# Tuning a helical minibinder against a Microvirga WYL domain

A phenylalanine on a beta strand is the landmark of this site, with an isoleucine nearby and polar and charged residues in the surrounding strands and loops. The target is a WYL domain-containing protein from Microvirga, and the binder is a 64-residue helical miniprotein. All structures and outcomes here are model predictions, and none has been tested in an experiment.

Target sequence: MTDGEAFFHGSQIYDPVAVLRRDDEILYVARVGMKASRQFMILTPSGEPAWPHEPLGSLSDVAWALRAHTWHLVTPEPMGGSAQQAKTLARLLTERT

Starting binder: QSLAENAIGIAKFLIRKAKKAKKGREELIRVSKEAIKEAKKDPKLAEEIIEELKFAYKEFRKAQ

Predicted structure:
Amino acid sequence: MTDGEAFFHGSQIYDPVAVLRRDDEILYVARVGMKASRQFMILTPSGEPAWPHEPLGSLSDVAWALRAHTWHLVTPEPMGGSAQQAKTLARLLTERT
Amino acid sequence: QSLAENAIGIAKFLIRKAKKAKKGREELIRVSKEAIKEAKKDPKLAEEIIEELKFAYKEFRKAQ
């Protein structure tokens, strides 16, 4: 996942939205390309699902999952022209609710 | 969700992606439309159809 373009991993296609970086850890957030991009996945650099290891139905769910492991301390960087969704995720990560 | 439904979803996604491109879009659209027809006609071929979509997308990306 080096250029922000949609990519296959296994039998799934992912369309990157944002990358989160801290020290030597990286996570990607991507739309799942099977449906009208209403599902997201948190991915490792190898393209494998990261916790919670399942599709998430909204950026709010993504933010919740990321906060559970303190990723809310990181500002997501947009990928693939997804600046608005990356900004939405950043806002959701900094909200207290 | 079955593999056949997965193949159809991927193909529809690739059609939308291809329509935004300036190069190589017609072949990806053609292959993706055919994939939808094939997956509906013979769902058992879903894995093979997904591999064809992977190849078509790889060629599309090379053309960019």
């Amino acid at each position: 996942m080096t250029d922000g373009e949609a990519f296959f991993h296994g039998s799934q296609i992912y369309d990157p939205v944002a990358v989160l970086r801290r020290d030597d850890e990286i996570l990607y957030v991507a739309r799942v390309g099977m449906k009208a991009s209403r599902q997201f996945m948190i991915l490792t650099p190898s393209g494998e699902p990261a916790w919670p290891h399942e599709p998430l139905g909204s950026l709010s769910d993504v933010a919740w999952a990321l906060r559970a492991h303190t990723w809310h301390l990181v500002t997501p960087e947009p990928m693939g022209g997804s600046a608005q969704q990356a900004k939405t995720l950043a806002r959701l990560l900094t909200e207290r609710t | 969700q079955s593999l056949a439904e997965n193949a159809i979803g991927i193909a529809k996604f690739l059609i939308r992606k291809a329509k935004k491109a300036k190069k190589g879009r017609e072949e990806l659209i053609r292959v993706s439309k055919e994939a939808i027809k094939e997956a509906k006609k013979d769902p058992k071929l879903a894995e093979e159809i997904i591999e064809e979509l992977k190849f078509a997308y790889k060629e599309f990306r090379k053309a960019q």

At the start, binder helix 1 lies across the target's Phe8, Ile13 and Asp15 and reaches the loop carrying Gly33 and Met34. Helix 3 also meets Phe8, along with the target's Glu5 and Ala6. Every trial mutates the running best and is compared with it.

## Helix 1 and the Met34 loop

Trial 1 brings in aspartate in place of Gly9, valine in place of Phe13 and tyrosine in place of Arg61. Once these are introduced, the design is predicted to become a tighter binder. Gly9 only grazes the target's Gly33 and Met34, whereas Asp9 rests against Met34. The smaller Val13 keeps the target's Ile13 and Asp15 but trades Ala6 and Gly33 for Met34. On helix 3, Tyr61 still lies against the target's Glu5, without the arginine's salt bridge to Asp3.

The binder also shifts, and its Arg16 gains a salt bridge to the target's Asp15. A smaller residue at 13 may let the helix settle differently, but this trial cannot divide the credit. All three mutations carry forward.

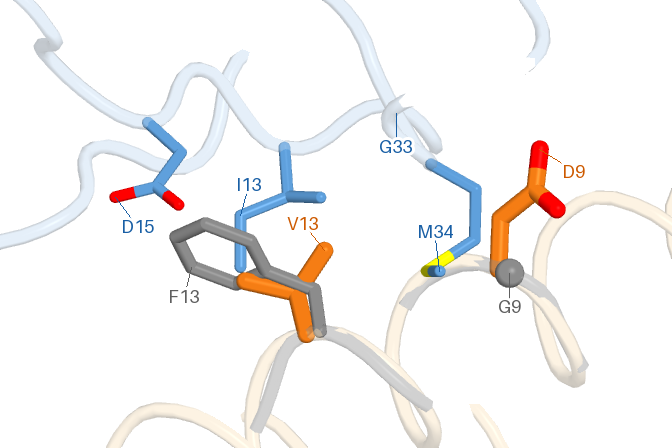
Valine in place of Phe13 and aspartate in place of Gly9 near the target's Ile13, Asp15, Gly33 and Met34, with the old binder laid onto the new pose (old side chains gray, new ones orange, target residues blue). These views use one predicted model apiece and draw its polar contacts as dashes; some don't hold up in repeat predictions, and the text doesn't count them.

## Helices 2 and 3

Trial 2 puts asparagine in place of Glu34 on helix 2 and lysine in place of Phe55 on helix 3. For this pair, predicted binding to the target is higher. Neither position holds a steady contact before or after, and the binder's Val13 even loses touch with the target's Met34. The contacts do not explain the gain, though an effect on the binder's own fold or charge is conceivable. Both mutations stay.

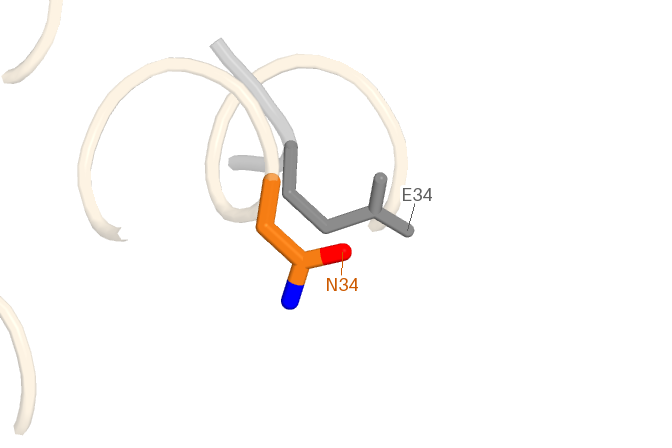
Asparagine in place of the binder's Glu34, with no target residue close enough to be drawn.

Trial 3 tests leucine in place of Lys54. Predicted affinity for the target is much worse, and the model cannot place the binder with confidence. Lys54 lies against the target's Phe8 and hydrogen-bonds to the backbone of Gly10. Lysine can do both because it has a long hydrocarbon stem and an amino tip. Leucine is shorter, branched and without a side-chain donor, which probably explains the loss. Lys54 remains.

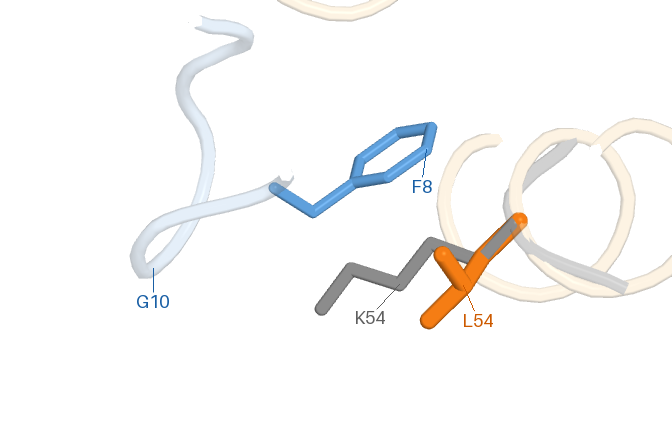
Leucine in place of Lys54 near the target's Phe8 and Gly10, with the variant laid onto the earlier design's pose.

## The acidic side: Asp3, Glu5 and Asp15

Trial 4 combines phenylalanine in place of Val13, lysine in place of Arg16 and lysine in place of Tyr61. The likely effect is that binding gets much weaker, with no reliable pose to inspect. In the running best, Val13 covers the target's Ile13 and Asp15, Arg16 pairs with Asp15, and Tyr61 leans on Glu5. The restored ring might crowd the shifted helix, but the starting design accommodates it, and either lysine could contribute. The set is dropped.

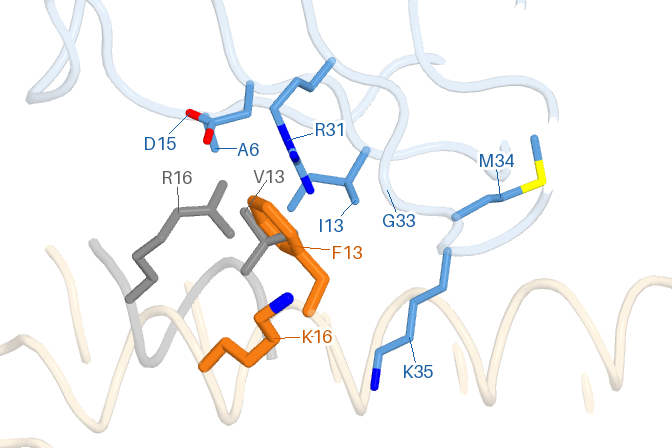
Phenylalanine in place of Val13 and lysine in place of Arg16, with target residues including Ile13, Asp15, Arg31 and Met34.

Trial 5 is arginine in place of Tyr61, and predicted binding deteriorates versus the running best. Arg61 keeps the packing on the target's Glu5 and adds a salt bridge to it. Elsewhere, however, the binder's Lys17 loses its salt bridge to Asp3, Val13 leaves Asp15, and Tyr57 stops packing on Ala6. Exposed ion pairs often earn little because both partners are already well hydrated, and this one apparently fails to cover those losses. Tyr61 stays, and the reversal suggests that it supplied part of the gain in trial 1.

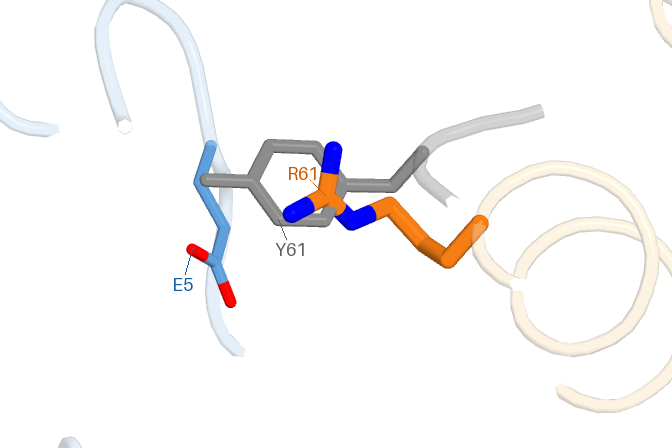
Arginine in place of Tyr61 beside the target's Glu5.

Trial 6 uses threonine in place of Ile10, alanine in place of Val13 and alanine in place of Lys17. When these enter the running best, modelled binding is greatly weakened and the docking becomes uncertain. Ile10 and Val13 both touch the target's Ile13, and Ile10 also touches Phe8. Lys17 forms salt bridges to the target's Asp3 and Asp15, hydrogen-bonds to the Gly4 backbone and rests on Ala6. Alanine can replace little of that, so Lys17 is a reasonable suspect, though it is not tested alone. None is kept.

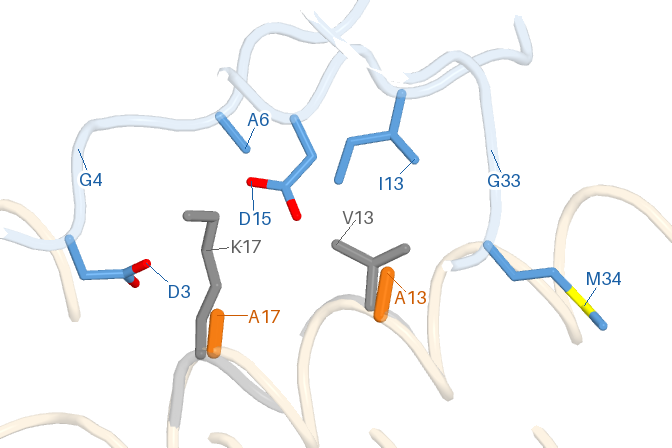
Alanine in place of both Lys17 and Val13, laid onto the earlier design's pose near target residues including Asp3, Gly4, Ile13 and Asp15.

## Around the target's Phe8

Trial 7 introduces valine in place of Ile10, lysine in place of Arg16 and phenylalanine in place of Tyr61. With these in, the computed result is neither a tighter nor a weaker binder. Each replacement does its predecessor's job: Val10 meets the target's Phe8 and Ile13, Lys16 pairs with Asp15, and Phe61 lies on Glu5. The tyrosine hydroxyl therefore seems dispensable, and Lys16 looks less likely to be the problem in trial 4. The running best is unchanged.

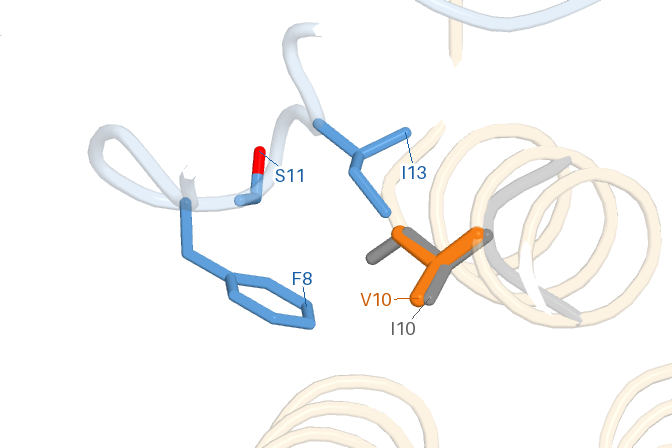
Valine in place of Ile10 near the target's Phe8, Ser11 and Ile13.

Trial 8 places arginine in place of Tyr57. For this mutation, predicted binding is far lower, and no trustworthy complex emerges. Tyr57 sits against the target's Ala6 and Phe8 and hydrogen-bonds to the Ala6 backbone. Arginine can donate hydrogen bonds too, but a flexible, charged chain is probably a poor substitute for a rigid ring on this nonpolar patch. Tyr57 is retained.

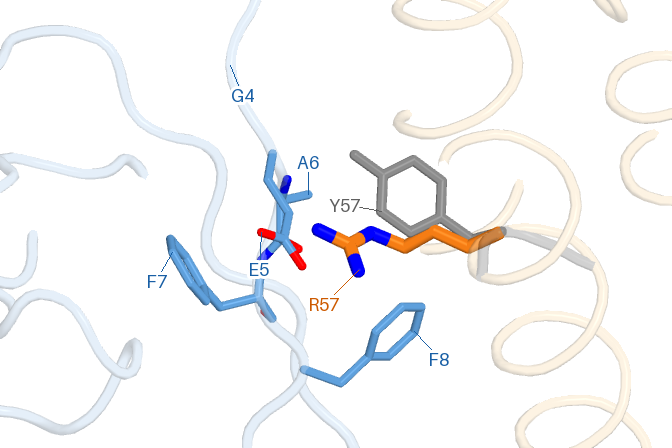
Arginine in place of Tyr57 beside target residues Gly4 through Phe8, with the variant laid onto the earlier design's pose.

Trial 9 tests glycine in place of Ile10. Predicted affinity for the target is greatly improved. Ile10 presses on the target's Phe8 and Ile13, while Gly10 merely brushes Ile13, so the gain is unlikely to be local. The whole binder moves, and its Gln1 now hydrogen-bonds to the target's Lys35 and Arg38. In exchange, Asp9 leaves the target's Met34, Val13 leaves Ile13, and Asn6 loses its bond to the Ser11 backbone.

Glycine usually costs helix stability, but here the missing side chain may let helix 1 take a better position. Valine and threonine, tried earlier in combinations, retain a branched side chain that could prevent this. Gly10 carries forward.

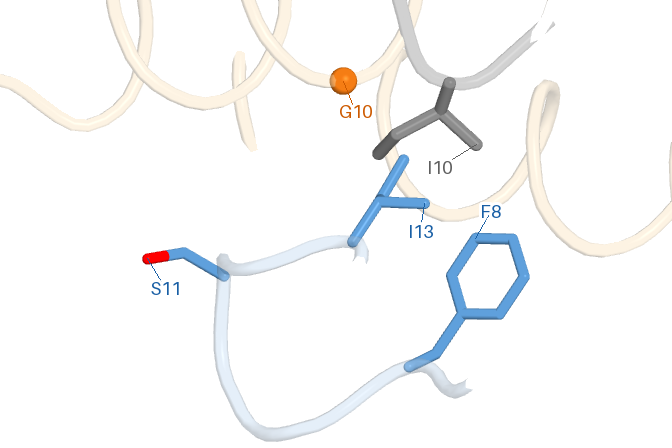
Glycine in place of Ile10 near the target's Phe8, Ser11 and Ile13.

## Arg31, Met34 and the Ser11 loop

Trial 10 puts glutamate in place of Lys12. The expected effect is that binding gets neither stronger nor weaker. Both side chains lie against the target's Met34, which suggests that the hydrocarbon stem matters more than the charge. The binder's Asp9 picks up a contact with the target's Lys35, while Gln1 loses its hydrogen bond there. Lys12 stays.

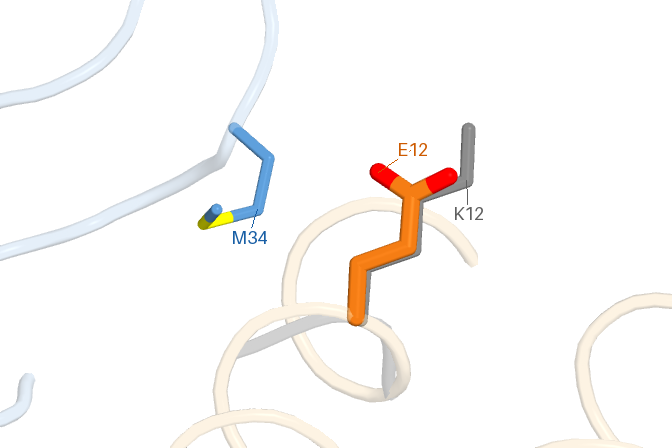
Glutamate in place of Lys12 beside the target's Met34.

Trial 11 is tyrosine in place of Arg16 with phenylalanine in place of Leu53, and predicted binding deteriorates sharply versus the running best. By now Arg16 lies along the target's Arg31 and Met34, despite sharing a charge with Arg31. Tyr16 gives up both and only skims Asp15. On helix 3, Leu53 touches the target's Ile13, whereas Phe53 meets Phe8 instead.

The binder's Val13 moves from Arg31 to the target's Ile13 and Met34, and Gln1 lets go of Arg38. The rings may disturb the seating reached in trial 9, although their effects cannot be separated. Both are discarded.

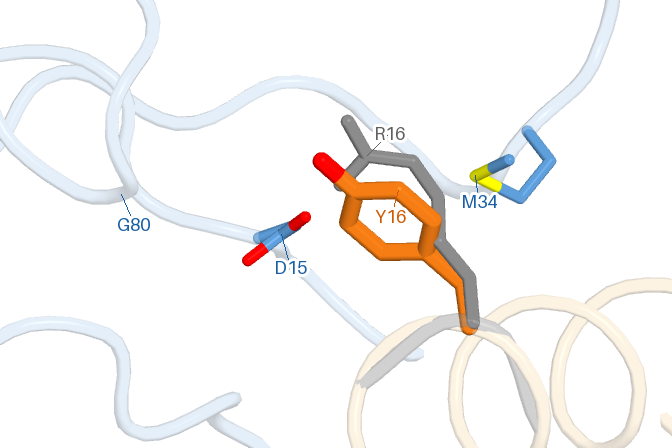
Tyrosine in place of Arg16 with the target's Asp15, Met34 and Gly80, and the old binder laid onto the new pose.

Trial 12 pairs glutamine in place of Asn6 with tyrosine in place of Lys54. When they are introduced, modelled binding is severely weakened, leaving no dependable pose. Asn6 hydrogen-bonds to the target's Ser11 and Gln12, and an extra methylene could push its amide out of position. Lys54 lies against the target's Phe8, where a ring may fit less well than a slim chain. Either could be responsible, and neither is adopted.

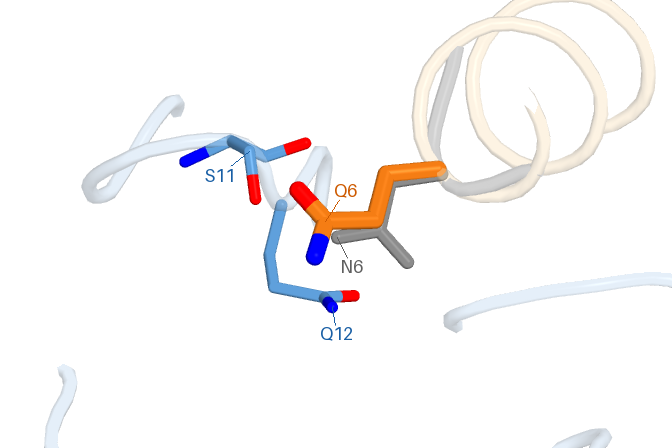
Glutamine in place of Asn6 near the target's Ser11 and Gln12, with the variant laid onto the earlier design's pose.

## Facing Gly33 and Glu5

Trial 13 brings proline in place of Leu3 and glutamate in place of Asp9. Once they are in, the design is predicted to be a far weaker binder, with no convincing placement. Leu3 hardly reaches the target's Ser11, but proline could alter the start of helix 1. Asp9 sits against the target's Gly33, where a longer side chain may not fit. The cause is unresolved, and both are dropped.

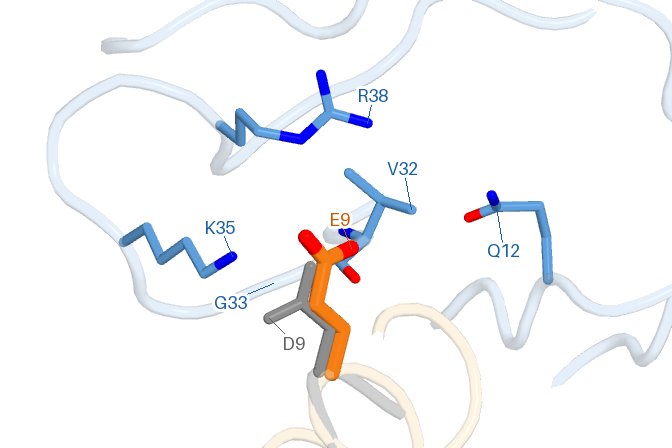
Glutamate in place of Asp9, laid onto the earlier design's pose near target residues including Gly33, Lys35 and Arg38.

Trial 14 tests tyrosine in place of Asp9 and methionine in place of Val13. For this combination, computed binding is much lower, and the binder's position is uncertain. Asp9 meets the target's Gly33, and Val13 now rests on Arg31, Val32 and Gly33. Because glycine has no side chain, the helix can approach the target backbone closely, and larger residues plausibly hold it away. Asp9 and Val13 remain.

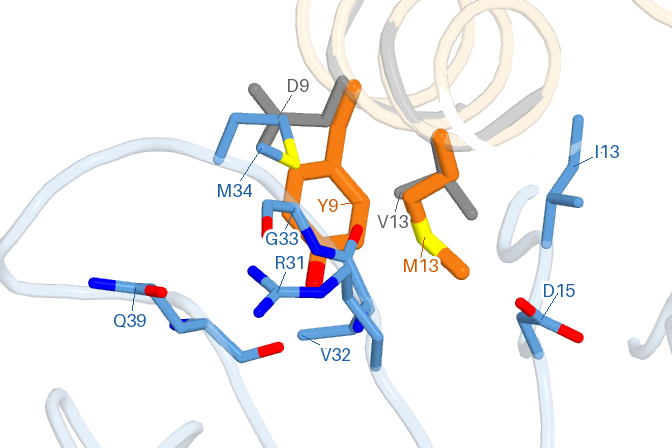
Tyrosine in place of Asp9 and methionine in place of Val13, laid onto the earlier design's pose near target residues including Arg31, Val32 and Gly33.

Trial 15 puts glutamate in place of Tyr61. Predicted affinity for the target is improved. Glu61 lies against the target's Glu5 as the tyrosine does, now with two negative charges close together, and the binder's Lys17 gains a contact with Glu5. That small addition does not clearly explain the result. Given that arginine does worse here in trial 5, simple charge pairing with Glu5 seems a poor guide. Glu61 carries forward.

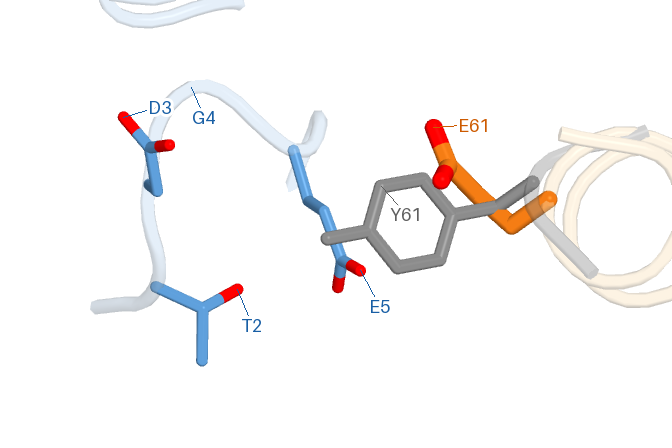
Glutamate in place of Tyr61 beside the target's Thr2, Asp3, Gly4 and Glu5.

Trial 16 introduces tryptophan in place of Asp9 and tryptophan in place of Val13. The likely effect is that binding gets far weaker, and the model finds no secure pose. In the running best, Asp9 touches the target's Gly33 and forms a salt bridge with Arg38, while Val13 fits against Arg31 through Gly33. Tryptophan cannot make that salt bridge, and two large indoles probably overfill the space, echoing trial 14. Neither is kept.

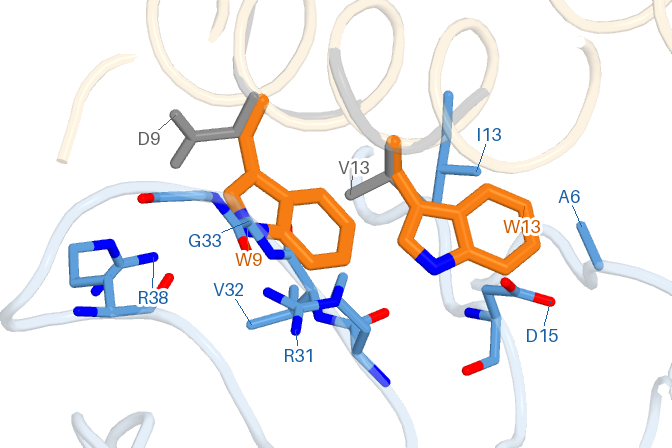
Tryptophan in place of both Asp9 and Val13, laid onto the earlier design's pose near target residues including Arg31, Gly33 and Arg38.

## The whole interface

The overall best is the design from trial 15, which has a confidently modelled interface and is predicted to bind far better than the start. It carries Asp9, Gly10, Val13, Asn34, Lys55 and Glu61.

Final binder: QSLAENAIDGAKVLIRKAKKAKKGREELIRVSKNAIKEAKKDPKLAEEIIEELKKAYKEFEKAQ

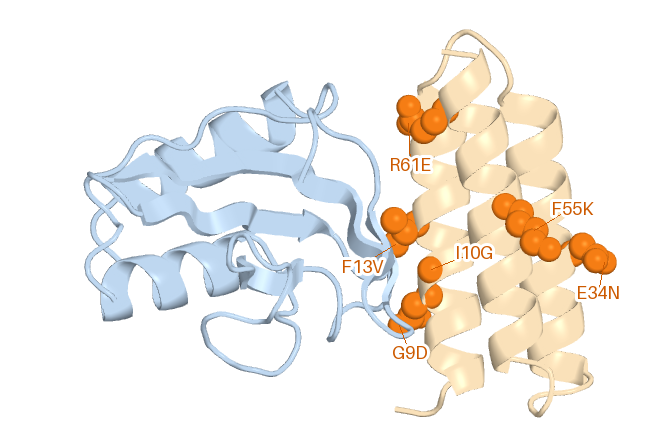
The whole final complex, with the target pale blue, the binder pale orange and the side chains that differ from the start as orange spheres.

The predictions favor a compact face on helix 1: glycine at 10, a short acid at 9 near the target's Gly33 and Arg38, and valine at 13 against Arg31 through Gly33. Longer or polar binder residues surround it. Gln1 reaches the target's Lys35 and Arg38, Asn6 bonds to Ser11 and Gln12, Arg16 lies along Arg31 and Met34, and Lys17 links Asp15 with the Gly4 backbone. Support for these surrounding residues comes from contacts and combined mutations.

On helix 3, the predictions favor Tyr57 over the target's Ala6 and Phe8, and the slim Lys54 beside Phe8. The binder's Leu14 and Leu53 cover the target's Ile13, and Ile50 meets Ser11. At binder position 61, glutamate is preferred to tyrosine, and tyrosine to arginine, while position 12 accepts either charge.

They disfavor enlarging binder positions 9 and 13 together, leucine at 54 and arginine at 57. On this target, they appear to reward a well-seated helix more than added hydrophobic bulk or an obvious new salt bridge.